Student: The target is ribonuclease VapC12 from Actinomycetes: MIVLDASAAVELMLTTPAGAAVARRLRGETVHAPAHFDVEVIGAIRQAVVRQLISDHEGLVVVVNFLSLPVRRWPLKPFTQRAYQLRSTHTVADGAYVALAEGLGVPLITCDGRLAQSHGHNAEIELVA

The starting binder is a nanobody, numbered sequentially along its chain: QVQLVESGGGSVQAGGSLRLSCAASGRTDSIYAMAWFRQAPGKERENVAVIRIRDGSPYYAESVKGRFTISRDNAKNTVYLQMNSLKPEDTAVYYCAALQIGVLYLENEAYYDYWGQGTQVTVSS

Co-folded model of the target and the binder:
Amino acid sequence: MIVLDASAAVELMLTTPAGAAVARRLRGETVHAPAHFDVEVIGAIRQAVVRQLISDHEGLVVVVNFLSLPVRRWPLKPFTQRAYQLRSTHTVADGAYVALAEGLGVPLITCDGRLAQSHGHNAEIELVA
Amino acid sequence: QVQLVESGGGSVQAGGSLRLSCAASGRTDSIYAMAWFRQAPGKERENVAVIRIRDGSPYYAESVKGRFTISRDNAKNTVYLQMNSLKPEDTAVYYCAALQIGVLYLENEAYYDYWGQGTQVTVSS
């Protein structure tokens, strides 16, 4: 059981070298994410198209394929107070991932080095590169 | 918990044909795509063809387009590679592989979770 953040999901879906490591790390795991996960992933795919890292057509394909990724989503409300408590070192969005990982007692899988080296929380954050 | 078993390999003269089969068993409902890869002596393993299981959409490496056809028999959970107009450079061990996650580029072998043991194809001139 793991929590997956948007950075790792995007690397996975876009078939990057880091994404291959994410795929191996997810093998045999149940994947969890807070409810804003979907908006963050779709936003990142849009940004990849804007930056011309992938085509407009490829962006549409990736969105459809992402919807088939088996992820258990969690409502944000139970984690909102904890995410706010983390505000001095995390965005509220990142804080919700950290709060979910703390609450479930499982690792948070990320490709974001800043998040992986963050402090002031009780989550195990695992950087996948 | 997917097992893949290849069959149909062998020796054939240039210009000939072979049909490879890959039977999938176990949790086949978790498979997004199946693919054929090949490895010639002294070369890196390369994608030959991919088939998306949901709709049967095929994908081919440029070196085999027009000569090879990938297909699926849903009732038998079996994927086929029909190889026509074979050339000596098609000589390789052919591997069947299965992928569970619908990533953007289905030819990337690093994303394939399950692999068969391989079947030898030899094309003599």

How does it sit?

Tutor: All structures and binding effects here are computed, not measured. The binder works mainly through CDR3. Its I101, V103 and Y111 gather around target L12, while its L104 and Y105 lie against target E58 and make backbone hydrogen bonds to target T15. Each variant is compared with the parent, the best design so far.

Student: Is my colleague right that Y111Q+Y112D+D113Y binds more poorly than the parent?

Tutor: Yes, far more poorly, by prediction, and with no reliable pose. Binder Y111 normally lies over target L12, T15, G19, A20 and A23, and binder D113 forms a salt bridge with target R27, which binder Y112 only grazes. Losing both ring and bridge plausibly hurts.

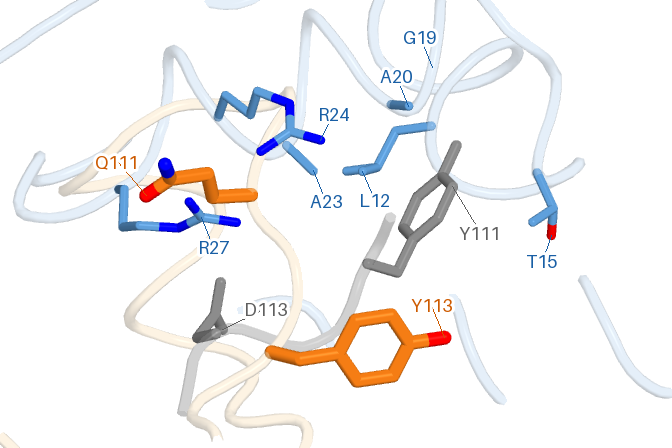
Y111Q and D113Y overlaid on the parent's pose near target L12, A23 and R27, with old side chains gray, new ones orange and target residues blue. Only one of the repeated predictions is pictured each time, with dashes for its possible hydrogen bonds; the text goes by what most predictions agree on, which may be fewer bonds.

Student: If we swap in Y32T+L104F+N108H, does the binder hold on differently?

Tutor: It is predicted to lose its hold badly, leaving the placement uncertain. In the parent, Y32 hydrogen-bonds to target N65, N108 touches target T15, and L104 fits against target L14, E58 and V62. Threonine may fall short, or phenylalanine may fit awkwardly.

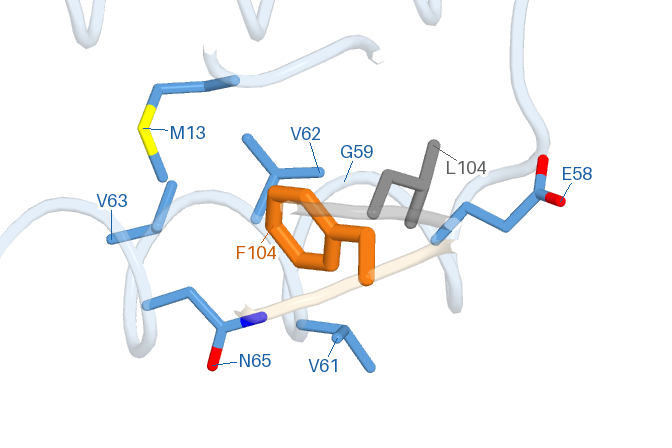
L104F overlaid on the parent's pose beside target M13, E58 and V62.

Student: Is L104Q+A110Q+Y111F expected to keep, gain or lose binding?

Tutor: Likely to lose a great deal, and no convincing complex emerges. Binder A110 hardly meets the target, and F111 keeps a ring but lacks the hydroxyl that bonds to the target backbone. Polar glutamine may suit L104's largely hydrophobic site poorly.

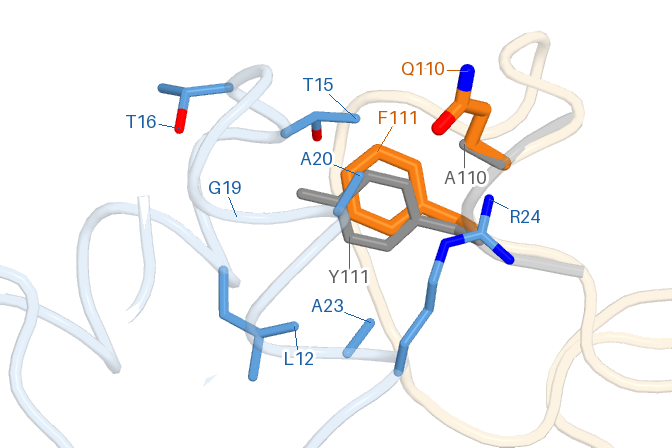
Y111F and A110Q overlaid on the parent's pose near target L12, A20 and R24.

Student: Does Y32Q+I101L+Y105E strengthen or weaken the complex?

Tutor: It weakens the modelled complex severely, leaving no dependable pose. Binder Y32's bond and I101's fit against target L12 and L69 could both suffer. Binder Y105 hydrogen-bonds to target E58, so glutamate there might also bring like charges together.

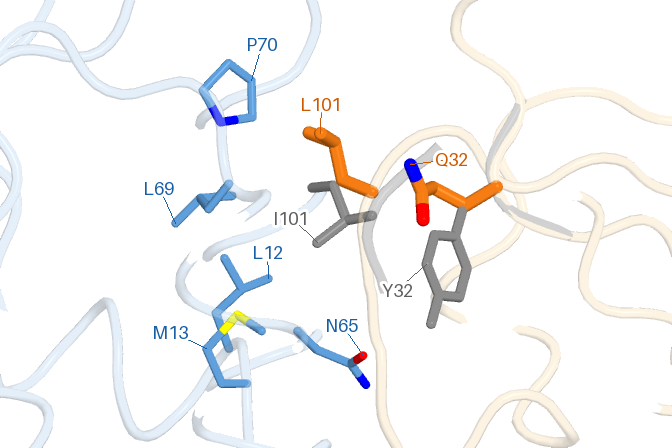
I101L and Y32Q overlaid on the parent's pose near target L12, N65 and L69.

Student: Does Y111F+Y114R make this a weaker binder?

Tutor: Not weaker, about equivalent in the predictions, so the parent stays. Binder F111 covers the same target patch as tyrosine, without the hydrogen bonds, and binder position 114 makes no lasting contact either way. The ring seems to matter more than its hydroxyl.

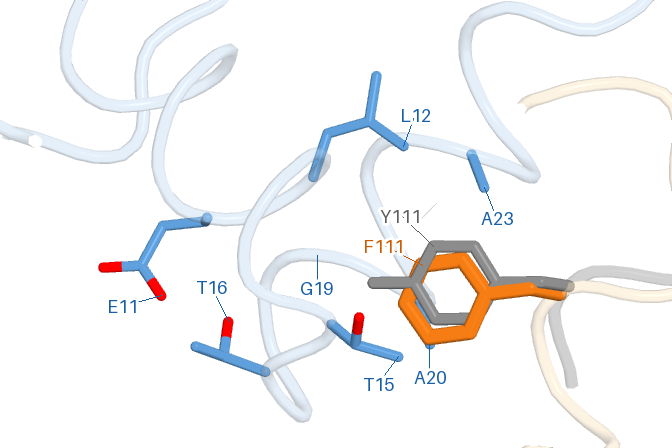
Y111F beside target L12, T15, G19, A20 and A23.

Student: My colleague thinks R54H+V103I+L104W binds more poorly. Is that true?

Tutor: Yes, the predicted loss is large and the pose unreliable. Binder R54 has no regular target contact, and V103, against target L12, grows only slightly. Tryptophan may be too bulky for binder 104, where the backbone bonds to target M13 and T15.

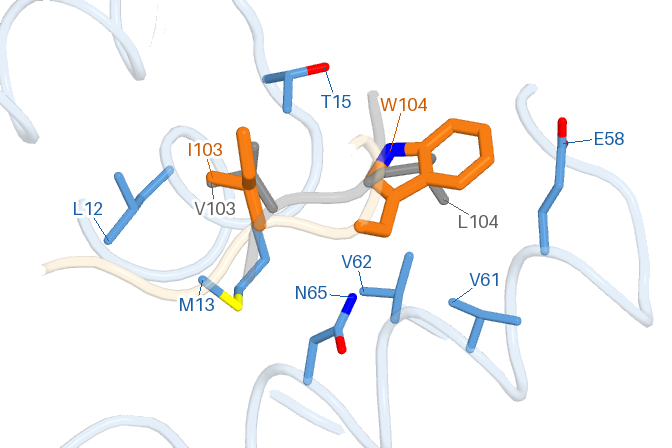
L104W and V103I near target L12, M13, E58 and V62.

Student: With R54N+Y105W, does the hold change?

Tutor: Yes, it is predicted to loosen. Binder 54 remains out of steady contact. W105 still rests on target T15 and E58, but loses tyrosine's hydrogen bond to E58 and the backbone bond to T15, which probably explains the decline.

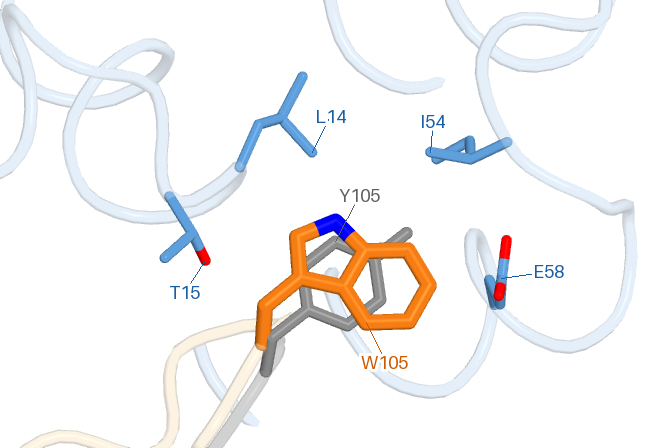
Y105W beside target T15, I54 and E58.

Student: Should R54I+G102A+L104W keep, gain or lose binding?

Tutor: It is expected to lose heavily, with no trustworthy placement. Binder G102 bonds to target N65 through its backbone, which alanine might shift. Tryptophan again replaces L104, fitting the suspicion of crowding, though both such variants also alter binder R54.

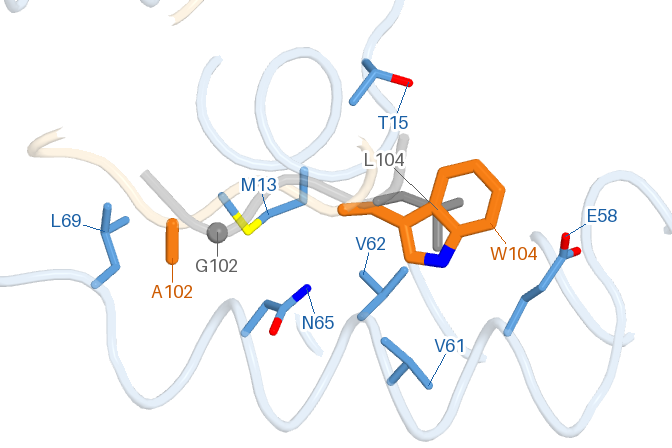
L104W and G102A near target M13, V62 and N65.

Student: Does G102N+L104M+D113S strengthen the complex or weaken it?

Tutor: Neither, as computed, so the parent stays. Binder N102 keeps a hydrogen bond to target N65. M104 lies against target E58 and V61 without leucine's backbone bonds, and S113 gives up the salt bridge. Binder Y32 and Y105 each lose a bond too, while V103 shifts from target L12 to T15 and A110 gains target A20 and R24. The new packing may offset the losses.

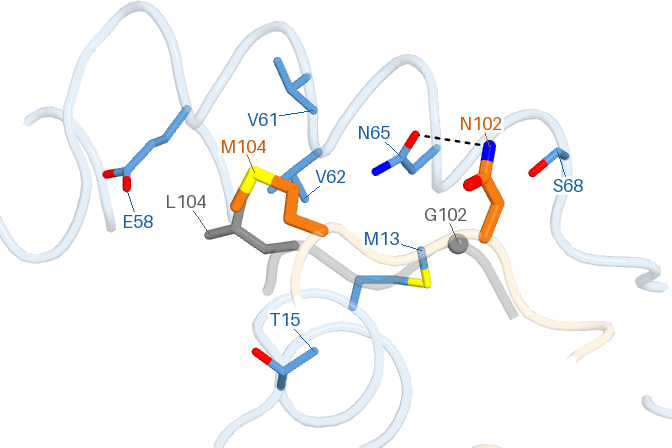
L104M and G102N near target E58, V61 and N65.

Student: Is the binder weaker with N108S+Y111L?

Tutor: Yes, predicted to be much weaker, with its position unresolved. Serine shortens the binder side chain touching target T15. Leucine is hydrophobic, but may not cover the shallow surface over target G19, A20 and A23 as a flat ring does.

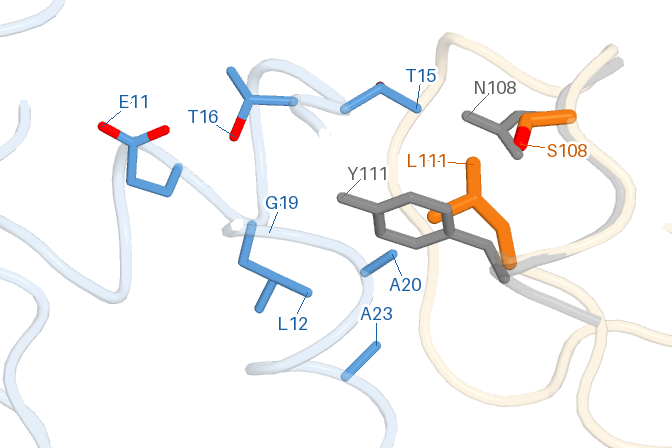
Y111L and N108S overlaid on the parent's pose near target T15, A20 and A23.

Student: Is it true, as my colleague thinks, that I101H+Y105H+Y111Q binds more poorly?

Tutor: Yes, far more poorly in the model, with no credible pose. Binder I101 and Y111 flank target L12, and more polar replacements probably suit that leucine badly. Histidine may also miss Y105's bond to target E58.

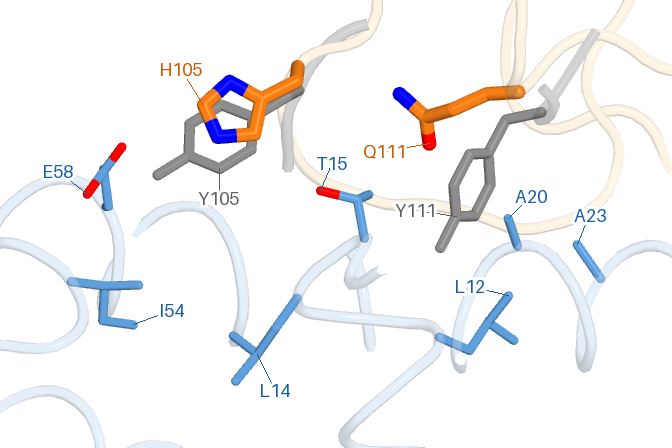
Y111Q and Y105H near target L12, T15 and E58.

Student: If we swap in L104Y+Y111L, is the hold any different?

Tutor: The predicted hold falls sharply, and the pose is uncertain. The binder gains a ring where leucine fits by target V62 and loses one over target A20. Either could be costly, since the two sites seem to want different shapes.

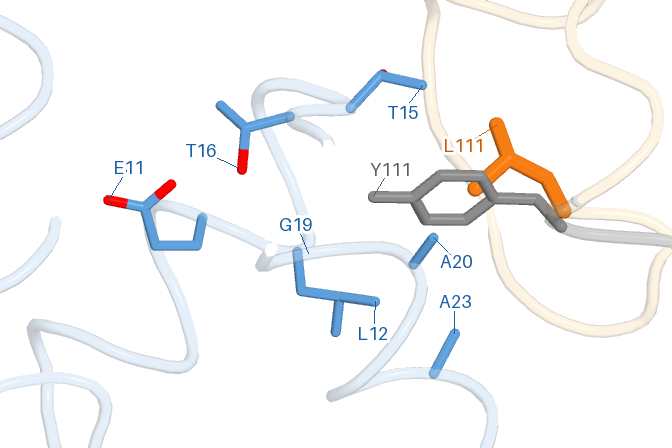
Y111L overlaid on the parent's pose near target L12, G19 and A23.

Student: Is Y32I+A110K+Y111V likely to keep, gain or lose binding?

Tutor: Likely to lose much of it, without a settled pose. Isoleucine cannot make binder Y32's bond to target N65, and valine offers far less surface than Y111. Lysine at binder 110 might also be repelled by nearby target R24 and R27.

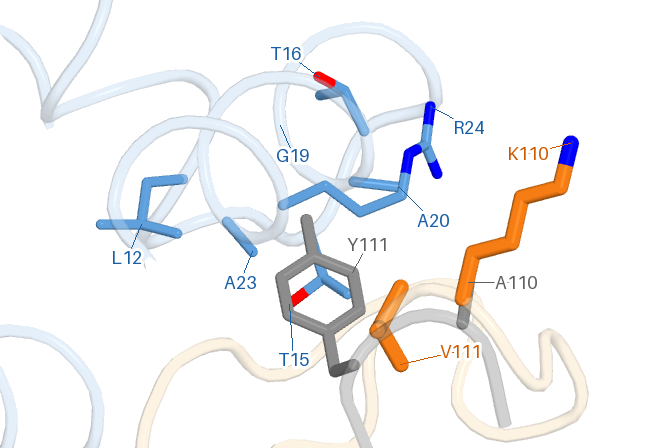
Y111V and A110K near target L12, A20 and R24.

Student: Does R54G+G102F strengthen or weaken the complex?

Tutor: It weakens it greatly in the prediction, and the placement is doubtful. Binder R54 has no steady contact to lose, though it could support the fold. With binder G102 lying close against target N65, phenylalanine may simply lack room.

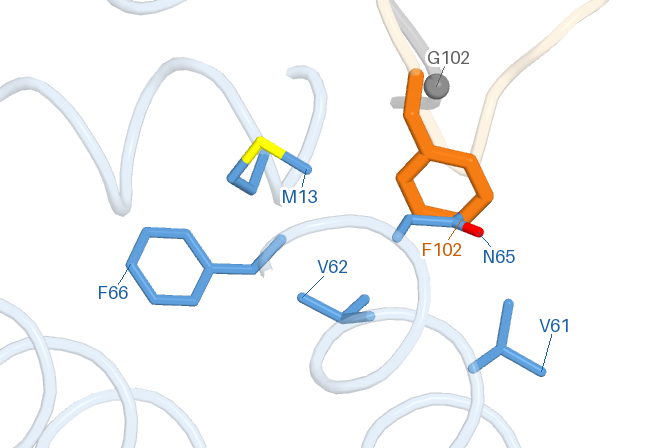
G102F overlaid on the parent's pose near target V62, N65 and F66.

Student: Does G102P+Y111F+Y114R make a weaker binder?

Tutor: Not weaker but stronger, by prediction, and it becomes the parent. Y111F+Y114R alone is about neutral, which points to G102P. Proline trades glycine's backbone bond for packing against target N65, S68 and L69, and may stiffen the loop. Binder F111 keeps its patch, while I101 now reaches target A23, V103 reaches T15 and L104 reaches V61.

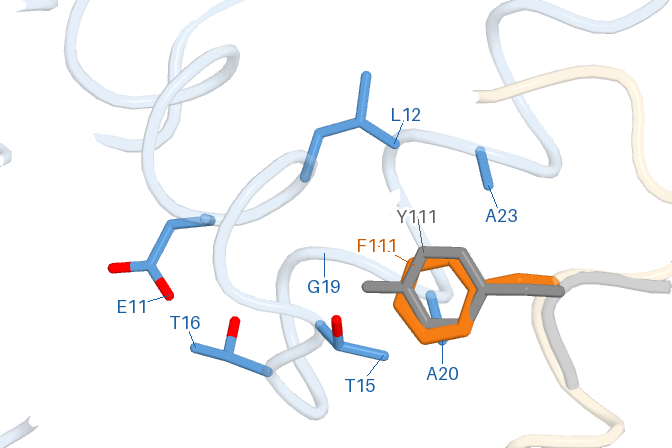
Y111F against target L12, T15, A20 and A23.

Student: My colleague expects I101W+A110N to bind more poorly than this parent. Is that so?

Tutor: No, it is predicted to bind more strongly, and it is the new parent. Binder I101 touches target L12 and A23, whereas W101 adds L26, V31, L69 and P70. Binder N110 only brushes target A20. Filling that hydrophobic site is the likely reason, though the mutations are never separated.

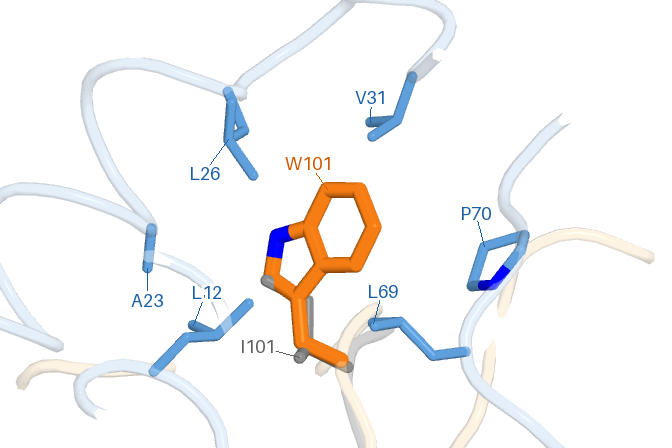
I101W among target L12, A23, L26, V31, L69 and P70.

Student: Does swapping in P102S+L104N+N108Y alter the hold?

Tutor: Yes, it is expected to slip drastically, leaving no clear pose. Small polar residues replace the binder's proline and leucine, probably sacrificing packing on target L69, V61 and V62. Tyrosine also adds bulk beside target T15.

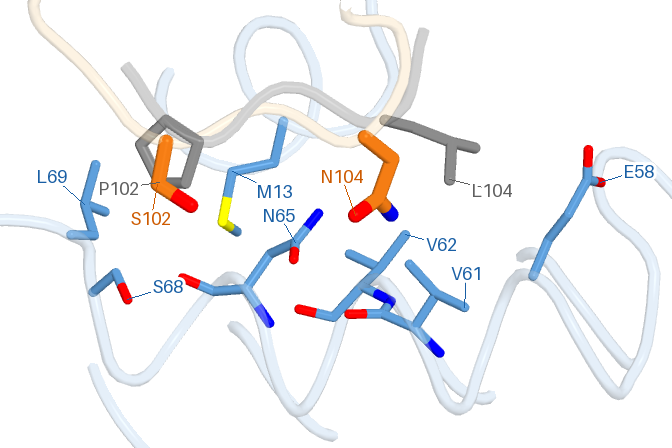
L104N and P102S overlaid on the parent's pose near target V62, N65 and L69.

Student: Would R27K+Q100F+V103I keep, gain or lose binding?

Tutor: Likely to gain, so it becomes the parent. Binder positions 27 and 100 make no steady target contact before or after, and I103 touches target L12 and T15 just as valine does. Isoleucine may fit more snugly, but the contacts do not explain the gain.

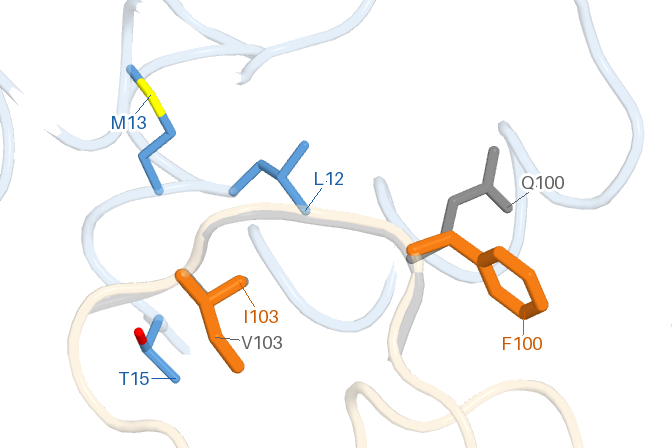
V103I and Q100F with target L12, M13 and T15.

Student: Which design is best overall?

Tutor: The one carrying R27K+Q100F+I101W+G102P+V103I+A110N+Y111F+Y114R, which has a confidently modelled interface and is predicted to bind far better than the start: QVQLVESGGGSVQAGGSLRLSCAASGKTDSIYAMAWFRQAPGKERENVAVIRIRDGSPYYAESVKGRFTISRDNAKNTVYLQMNSLKPEDTAVYYCAALFWPILYLENENFYDRWGQGTQVTVSS

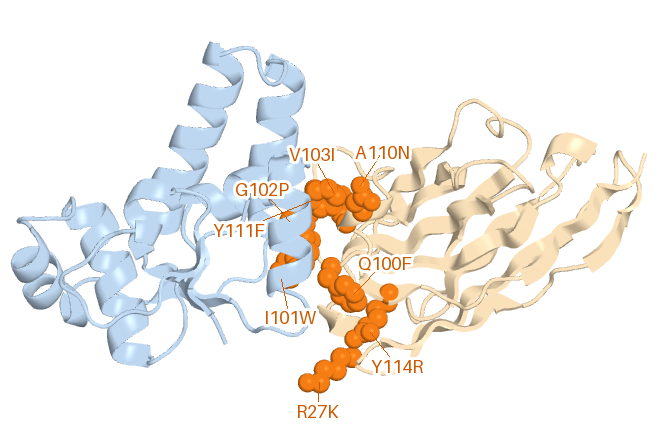
The final complex, with the target pale blue, the binder pale orange and side chains that differ from the start as orange spheres.

Student: What does this target want from a binder?

Tutor: The predictions favor hydrophobic CDR3 packing around target L12: tryptophan at binder 101, proline at 102, isoleucine or valine at 103, and phenylalanine or tyrosine at 111. They favor leucine at 104, with methionine tolerated in one combination, and tyrosine at 105 to bond with target E58. Binder Y32, N108 and D113 add supporting contacts, though the salt bridge can be lost in at least one setting.

They disfavor aromatic or polar residues at binder 104, nonaromatic ones at 111, replacing Y105, and a large ring at 102. Those warnings come from combined mutations, so the blame on any single residue remains an inference.